Engineer: What is the target?

Analyst: It is PqqD from Acidianus, a peptide chaperone in pyrroloquinoline quinone biosynthesis. The site spans several strands, their loops and the neighboring helices. The structures and binding effects we discuss all come from computation, not measurement.

Engineer: The target sequence is MSFFNIKNKVKLRKEKNGTVLFDIENEKVYVLNSTAEEIINKIKEGKSLEEIIKELKEEYQDPENKIEDDVRKFIDNLREAGILVDSK

The starting antibody Fv, numbered sequentially along each chain, is VH: EVQLVESGGGLVQPGGSLRLSCAASGFNFEIYAMHWVRQAPGKGLEWVASILSLFDRISYADSVKGRFTISADTSKNTAYLQMNSLRAEDTAVYYCARGTLLDLSKGDDAAFDYWGQGTLVTVSS VL: DIQMTQSPSSLSASVGDRVTITCRASQSLRNNGVAWYQQKPGKAPKLLIYSASKLQSGVPSRFSGSRSGTDFTLTISSLQPEDFATYYCQQAVSQLHLTFGQGTKVELK

Folding the sequences together gives this model.
């Protein structure tokens, strides 16, 4: 099971059509769509990668079977941006 | 339609002051980083200062630290550059630029997607 | 700070030529935070490429960007008359800390 933590130096602010994430250390502002925000919240709740994928597949239709790949890509983007760190 | 309009340039003596304005329209001003970039006659682009109003973050190039102050009034969608203790080497066209919003799902990185047409500052005796 | 060394400083080319401009970072970058801009005399810069290789909307497909290690490259596959201009690379350490290369002037031969 793969677990992650969001680093401490990140601020979130809810805006009208999504969430803005500020990476304080790298001084970068990101926009998150609703799905990206949902994944972030599940990580904050301590859910593993496998649990996140399972829950999203139960919640949304996935006729092209793309949810797992999209979640893995998003996690990789968070890791490459330095927003995620692996758990010990 | 995104627009950025600089104003406030002019002729000033060394040691003087000017305040530049960048009036923005067509987008949600407070969530974008706003930047000042200058270009001396016949020279390249030089980043000067940046402000991210949403999180109260400001940065300056070393060449202007202590002399220039960037600010913004989000109620007026306007960024400002207060320039004090001006020197001949500050002579340039001053552009304001909007920083891109980064789509984390795409792995984007920062750039300046819209620029104003610039305002000329001349520092001369 | 990371310096971006842009080369060549100028070049002469004919319409239809393939043109290549390089920016070299002074040290390894952790991201693809390099952008390319076109500037014509008396005009503001225009964004061409962001994130090293992504084409900005409305920019012709003859423009492309690539990365190899610390070298970032802008390529114009077939130079057009409107492409005679000065080109700048930009490295973004962050949205609040950025540097430009010195520029490359592309002139008609």
């Amino acid at each position: 099971m793969s677990f992650f933590n969001i680093k401490n130096k990140v601020k979130l602010r809810k805006e009208k059509n999504g969430t803005v994430l500020f990476d304080i250390e790298n001084e970068k502002v990101y926009v998150l769509n609703s799905t990206a925000e949902e994944i972030i919240n599940k990580i904050k709740e301590g859910k593993s990668l496998e649990e996140i994928i399972k829950e999203l597949k139960e919640e949304y239709q996935d006729p092209e079977n793309k949810i797992e790949d999209d979640v893995r890509k998003f996690i990789d983007n968070l890791r490459e941006a330095g927003i995620l760190v692996d758990s010990k | 339609e995104v627009q950025l309009v600089e104003s406030g340039g002019g002729l000033v003596q060394p040691g003087g002051s000017l305040r530049l304005s960048c009036a923005a329209s067509g987008f949600n001003f407070e969530i974008y980083a706003m930047h000042w970039v200058r270009q001396a006659p016949g020279k390249g682009l030089e980043w000067v200062a940046s402000i991210l109003s949403l999180f109260d973050r400001i940065s300056y190039a070393d060449s202007v630290k202590g002399r220039f102050t960037i600010s913004a009034d989000t109620s007026k969608n306007t960024a400002y550059l207060q320039m004090n203790s001006l020197r001949a080497e500050d002579t340039a066209v001053y552009y304001c630029a909007r920083g891109t919003l980064l789509d984390l799902s795409k792995g984007d990185d920062a750039a300046f997607d819209y620029w104003g047409q610039g305002t000329l500052v001349t520092v001369s005796s | 700070d990371i310096q971006m060394t842009q080369s060549p400083s100028s070049l002469s080319a004919s319409v239809g030529d393939r043109v290549t401009i390089t920016c070299r970072a002074s040290q390894s970058l952790r991201n693809n935070g390099v952008a390319w801009y076109q500037q014509k005399p008396g005009k503001a810069p225009k964004l061409l490429i962001y994130s090293a290789s992504k084409l900005q909307s409305g920019v012709p497909s003859r423009f492309s960007g690539s990365r190899s290690g610390t070298d970032f490259t802008l390529t114009i596959s077939s130079l057009q008359p409107e492409d005679f201009a000065t080109y700048y690379c930009q490295q973004a350490v962050s949205q609040l800390h950025l540097t430009f290369g010195q520029g490359t002037k592309v002139e008609l031969k």

What does heavy-chain Leu54→Tyr do in CDR-H2?

Analyst: The leucine rests against target Arg13 and Val20. The replacement is expected to enhance affinity, and this variant becomes the working design. Tyrosine meets target Phe22 instead, and the pose shifts, ending a like-charge approach between heavy-chain Glu30 and target Glu15. Either aromatic packing or relieved repulsion could contribute.

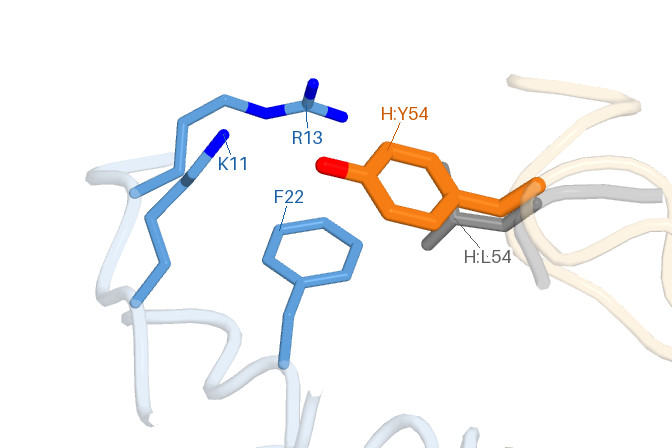
Heavy-chain Leu54→Tyr, with the old side chain gray and overlaid on the new pose, the new one orange, and target Lys11, Arg13 and Phe22 blue. These views use one predicted model apiece and draw its polar contacts as dashes; a bond that most other predictions lack is treated as absent in the text.

Engineer: What about heavy-chain Ser105→Phe in CDR-H3?

Analyst: In the working design, the serine hydrogen-bonds to the backbone of target Asn33. Predicted affinity increases greatly, so phenylalanine is carried forward. Its ring lies against target Asn33, Thr35, Ala36, Asp70 and Phe74, while its backbone bonds to Asn77. It probably fills a space between the helices that serine is too small to occupy.

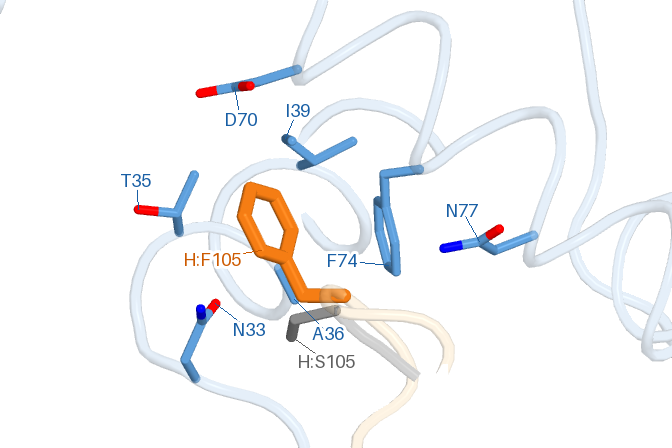
Heavy-chain Ser105→Phe near target Asn33, Ala36, Asp70 and Phe74.

Engineer: And its neighbor, heavy-chain Leu104→Ile?

Analyst: The leucine nestles among target Tyr30, Leu32, Phe74, Leu78 and Ile83, and its backbone hydrogen-bonds to Val31 and Asn77. The replacement is predicted to impair binding severely. Isoleucine loses Leu32, Ile83 and the Val31 bond. It is similarly hydrophobic, but branching closer to the backbone may fit this pocket poorly.

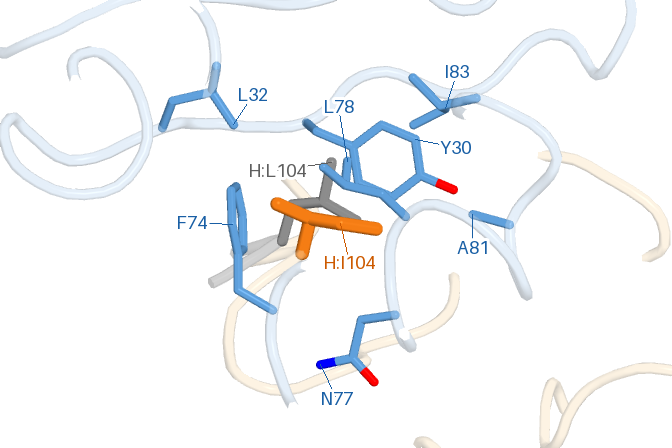
Heavy-chain Leu104→Ile among target Tyr30, Leu32, Phe74 and Leu78.

Engineer: How does heavy-chain Phe105→Gln fare?

Analyst: That ring covers target Ala36, Phe74 and their neighbors. Predicted affinity decreases sharply. Glutamine hydrogen-bonds to target Asn33 and still touches Ala36 and Phe74, but gives up Thr35 and Asp70. A polar bond apparently cannot make up for the ring's broad surface.

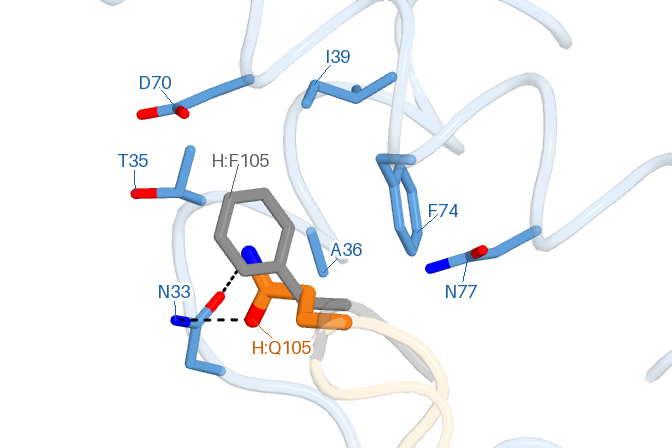
Heavy-chain Phe105→Gln beside target Asn33, Ala36 and Phe74.

Engineer: What happens with heavy-chain Glu30→Asp in CDR-H1?

Analyst: The glutamate now forms a salt bridge with target Arg13. Shortening it is expected to reduce affinity, so glutamate stays. Aspartate makes the same bridge, which leaves the decline unexplained by the contacts.

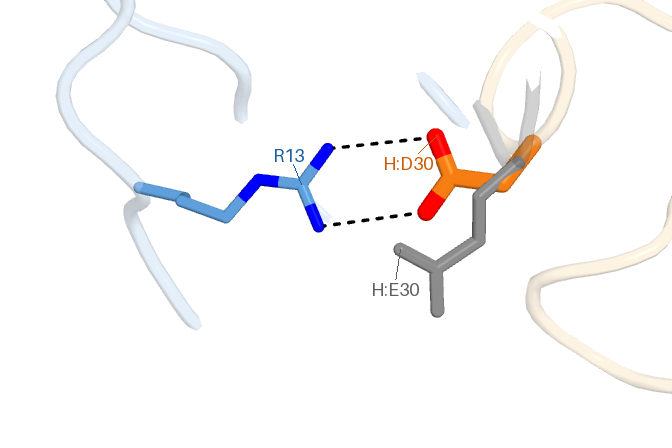
Heavy-chain Glu30→Asp next to target Arg13.

Engineer: And heavy-chain Leu52→Gln in CDR-H2?

Analyst: The leucine leans on target Val29. This replacement is predicted to be harmful. Glutamine only grazes the valine, probably because its polar amide is a poor partner for a hydrocarbon side chain.

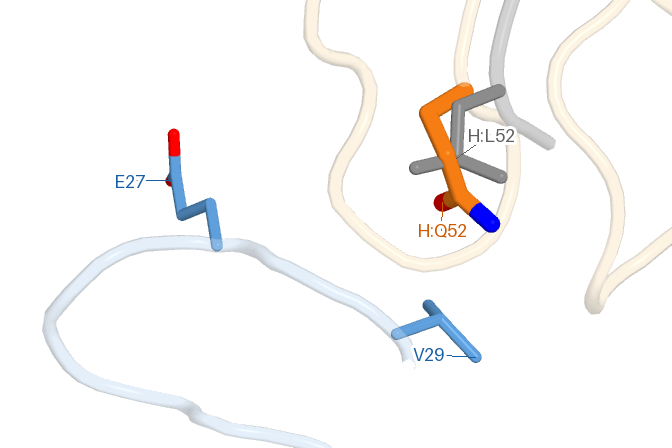
Heavy-chain Leu52→Gln near target Glu27 and Val29.

Engineer: What does heavy-chain Leu104→Gln do?

Analyst: Leucine occupies the pocket lined by target Tyr30, Leu32, Phe74, Leu78 and Ile83. The variant is predicted to destabilize the complex substantially. Glutamine makes only glancing contact, and the backbone bonds to target Val31 and Asn77 disappear. Burying an amide among these mostly nonpolar residues is likely costly, since it must shed water.

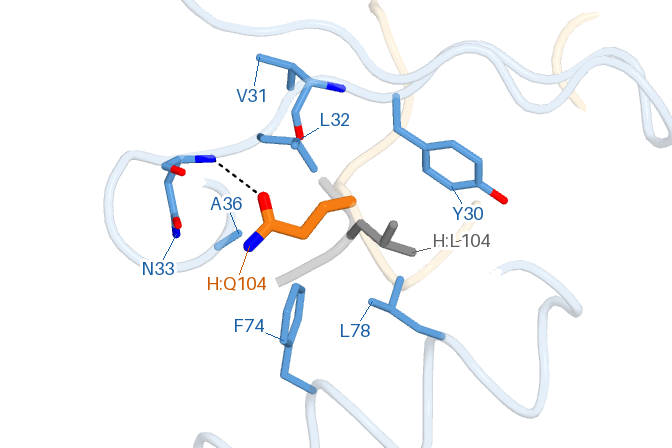
Heavy-chain Leu104→Gln with target Tyr30, Val31, Phe74 and Leu78.

Engineer: How about heavy-chain Asn28→Tyr in CDR-H1?

Analyst: The asparagine hydrogen-bonds to target Glu15. With tyrosine, predicted affinity decreases steeply. The ring touches target Arg13 and Glu15 and hydrogen-bonds to the arginine. However, heavy-chain Glu30 loses its salt bridge, and heavy-chain Leu104 its backbone bond to target Val31. The added bulk may disturb how the other loops sit.

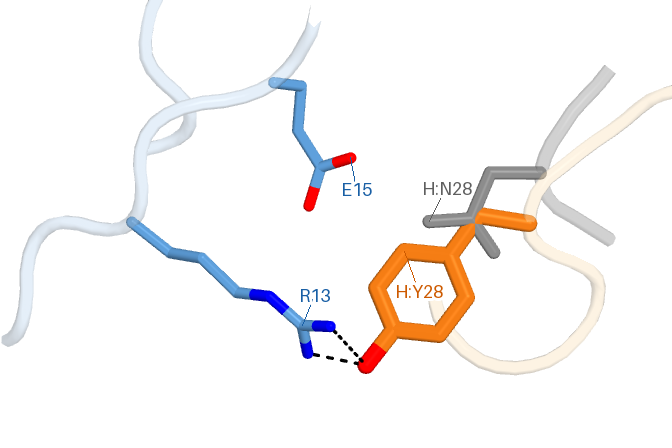
Heavy-chain Asn28→Tyr beside target Arg13 and Glu15.

Engineer: What about heavy-chain Leu102→Pro in CDR-H3?

Analyst: The leucine touches target Tyr30 and pairs backbone to backbone with Val31. Proline is predicted to improve binding and joins the working design. It keeps both interactions, and heavy-chain Leu101 gains contact with target Val29, though the bridge from heavy-chain Glu30 is lost. Proline restricts the backbone, so it may hold the loop in a shape suited to the target's strand.

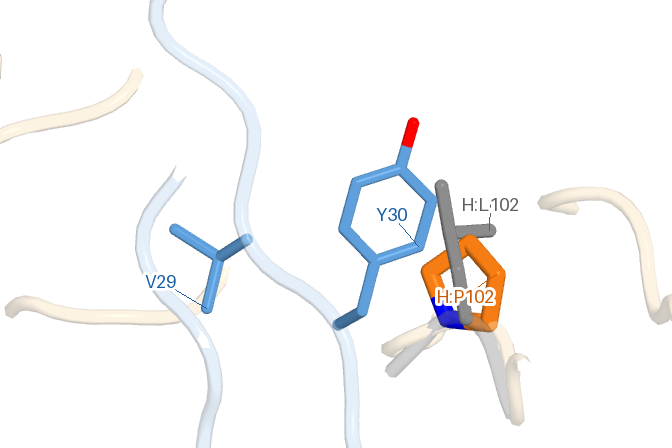
Heavy-chain Leu102→Pro against target Val29 and Tyr30.

Engineer: And next door, heavy-chain Leu101→Tyr?

Analyst: This leucine sits against target Val29. The replacement is expected to reduce affinity considerably. Tyrosine keeps that contact and also reaches target Val20, Tyr30 and Val31, so the contacts alone do not explain the result. The larger ring might crowd the strand.

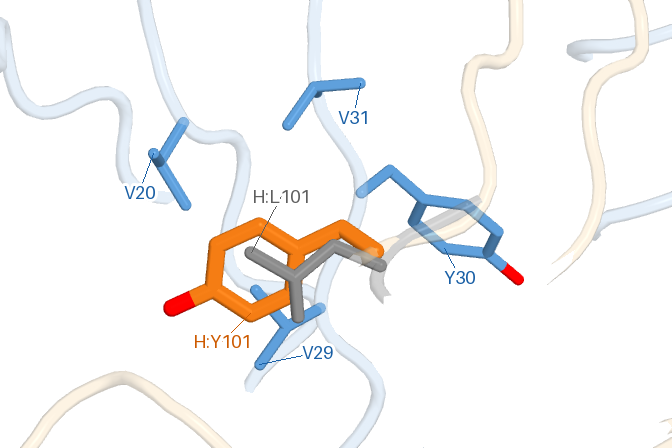
Heavy-chain Leu101→Tyr with target Val20, Val29, Tyr30 and Val31.

Engineer: What comes of heavy-chain Phe55→Gly in CDR-H2?

Analyst: The phenylalanine spreads across target Phe22, Ile24, Glu27, Lys28 and Val29. Removing the side chain is predicted to be very harmful. Glycine has no lasting contact with the target, which suggests that the ring anchors this loop on the strands.

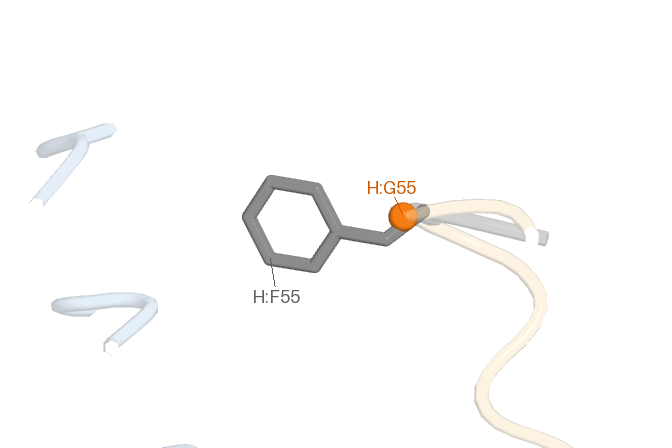
Heavy-chain Phe55→Gly, overlaid on the new pose, with no target residue close enough to draw.

Engineer: How does heavy-chain Arg57→Lys compare?

Analyst: The arginine hydrogen-bonds to the backbone of target Asn26. Predicted affinity is essentially unchanged, and arginine stays. Lysine rests against target Glu27 instead, so the original bond seems to be dispensable.

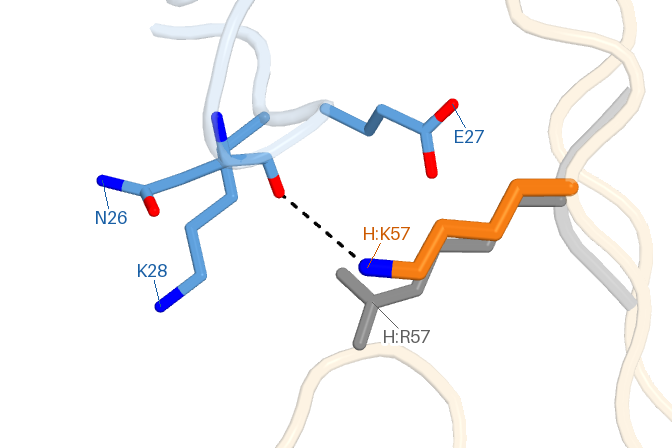
Heavy-chain Arg57→Lys near target Asn26, Glu27 and Lys28.

Engineer: And heavy-chain Phe105→Pro?

Analyst: The phenylalanine contacts target Asn33, Thr35, Ala36, Asp70 and Phe74, with a backbone bond to Asn77. Here proline is predicted to impair binding greatly. It touches only Phe74 and Asn77, and the backbone bonds to Asn77 from both this position and heavy-chain Leu104 vanish. Proline lacks the ring's reach and a backbone hydrogen to donate, and both may matter.

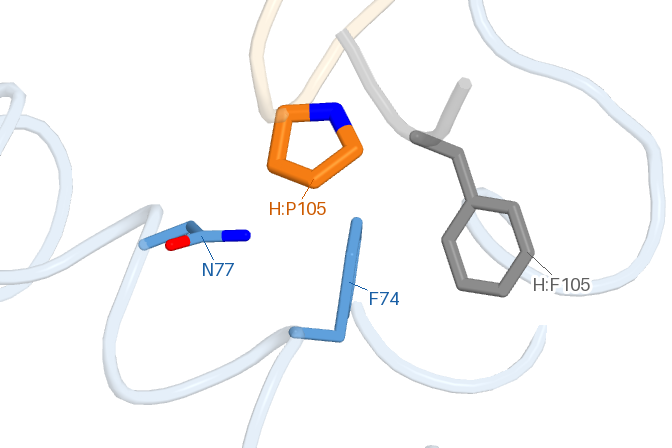
Heavy-chain Phe105→Pro, overlaid on the new pose, beside target Phe74 and Asn77.

Engineer: What does heavy-chain Leu104→Val do?

Analyst: The leucine currently touches target Tyr30 and Leu32, and its backbone bonds to Val31 and Asn77. A large decrease in affinity is predicted. Valine keeps the Val31 bond and contacts Tyr30, Leu32, Phe74 and Leu78, but loses the Asn77 bond. Like isoleucine, it branches next to the backbone, again suggesting that shape matters alongside hydrophobicity.

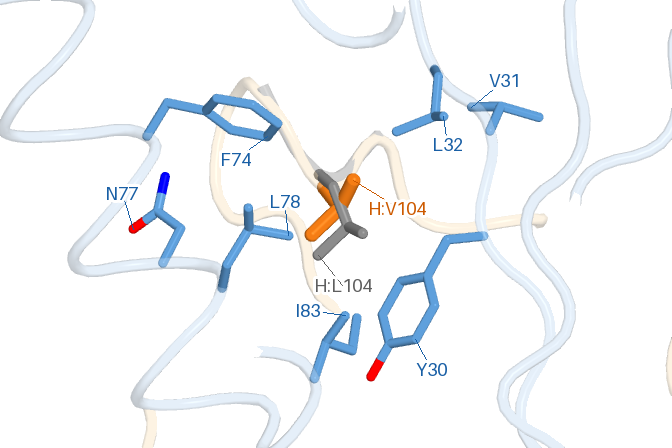
Heavy-chain Leu104→Val among target Tyr30, Leu32, Phe74 and Asn77.

Engineer: What about heavy-chain Ile31→Asp in CDR-H1?

Analyst: The isoleucine lies against target Phe22. This variant is predicted to destabilize the complex strongly. Aspartate merely brushes target Asn17 as the pose shifts. Heavy-chain Tyr54 also leaves target Phe22, and heavy-chain Phe55 leaves target Ile24 and Glu27. A charge probably disrupts the hydrophobic cluster around Phe22.

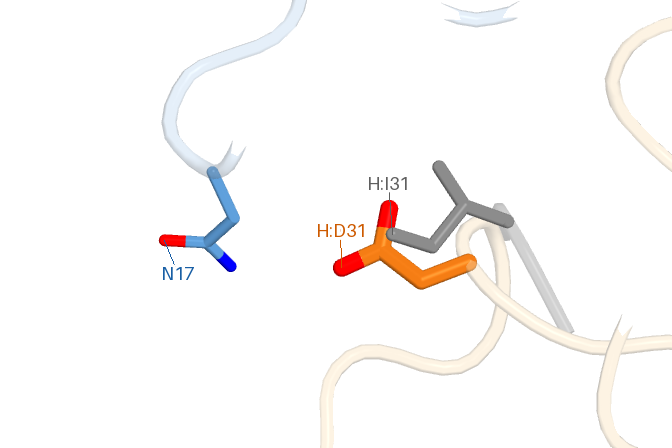
Heavy-chain Ile31→Asp, overlaid on the new pose, near target Asn17.

Engineer: And heavy-chain Asp103→Phe in CDR-H3?

Analyst: The aspartate touches target Val31. Phenylalanine is expected to reduce affinity by a wide margin. It reaches both Val31 and Asn33, but heavy-chain Phe105 loses target Asn33, and heavy-chain Leu104 loses its bond to target Asn77. The ring may unseat these neighbors.

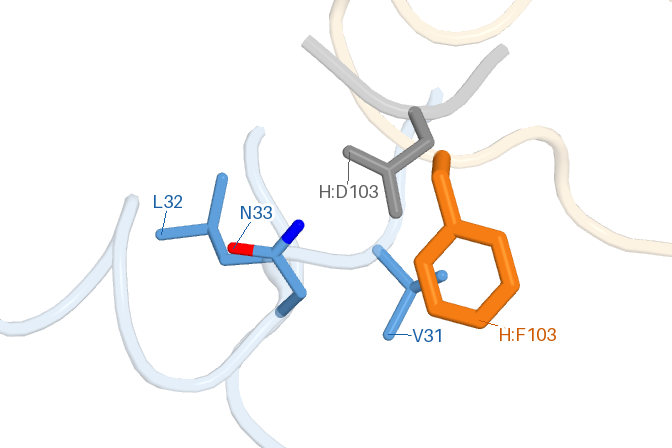
Heavy-chain Asp103→Phe alongside target Val31, Leu32 and Asn33.

Engineer: How does heavy-chain Arg57→Asn fare?

Analyst: Arginine's partner is the backbone of target Asn26. The replacement is predicted to be harmless but brings no clear gain, so it is not kept. Asparagine bonds to the backbone of target Glu27 instead. Positive charge appears unnecessary here.

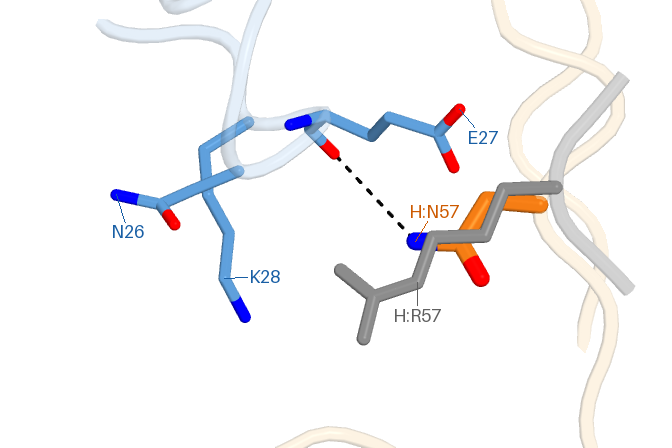
Heavy-chain Arg57→Asn near target Asn26, Glu27 and Lys28.

Engineer: What happens with heavy-chain Phe55→Arg?

Analyst: The ring covers target Phe22, Ile24 and the stretch from Glu27 to Val29. Predicted affinity decreases, though less than with glycine. Arginine finds no stable partner despite the nearby glutamate, and heavy-chain Ile31 loses target Phe22. This patch seems to need a nonpolar surface as well as bulk.

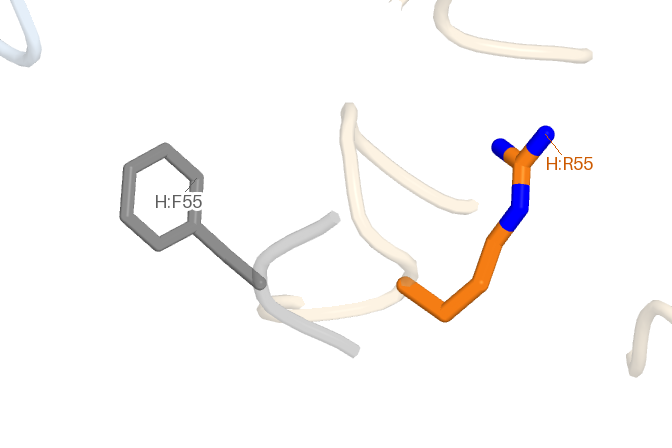
Heavy-chain Phe55→Arg, overlaid on the new pose, with no target residue close enough to draw.

Engineer: Which design comes out best overall?

Analyst: The one combining heavy-chain Leu54→Tyr, Ser105→Phe and Leu102→Pro. It is predicted to bind far better than the starting antibody, with a confidently modelled interface. Its sequence is VH: EVQLVESGGGLVQPGGSLRLSCAASGFNFEIYAMHWVRQAPGKGLEWVASILSYFDRISYADSVKGRFTISADTSKNTAYLQMNSLRAEDTAVYYCARGTLPDLFKGDDAAFDYWGQGTLVTVSS VL: DIQMTQSPSSLSASVGDRVTITCRASQSLRNNGVAWYQQKPGKAPKLLIYSASKLQSGVPSRFSGSRSGTDFTLTISSLQPEDFATYYCQQAVSQLHLTFGQGTKVELK

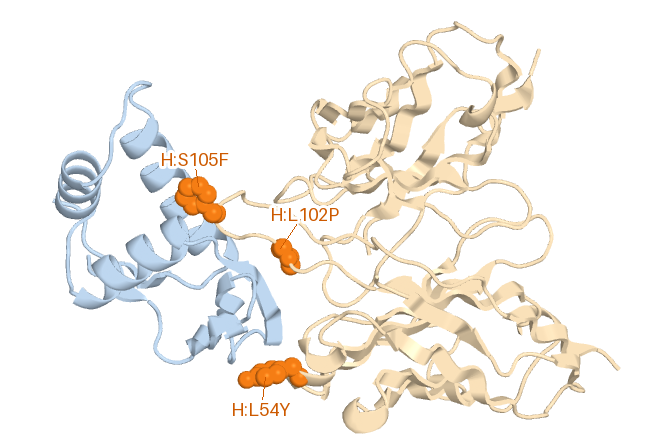
The final complex, with the target pale blue, the binder pale orange and the side chains that differ from the start as orange spheres.

Engineer: So what does this target want from a binder?

Analyst: The predictions favor hydrophobic contact in two regions. In CDR-H3, they favor leucine at heavy-chain 104 beside target Tyr30 and Leu32, and phenylalanine at 105 against the helices. Proline suits heavy-chain 102, and backbone bonds to target Val31 and Asn77 accompany this arrangement. On the strands around target Phe22 and Val29, they favor aromatic side chains at heavy-chain 54 and 55, with aliphatic ones at 31, 52 and 101. Heavy-chain 57 tolerates arginine, lysine or asparagine, while 30 prefers glutamate to aspartate.

The predictions argue against polar or charged replacements in either hydrophobic region. In the heavy chain, they also disfavor branching next to the backbone at 104, proline at 105, glycine at 55, and aromatic bulk at 28, 101 or 103, even where it adds contacts.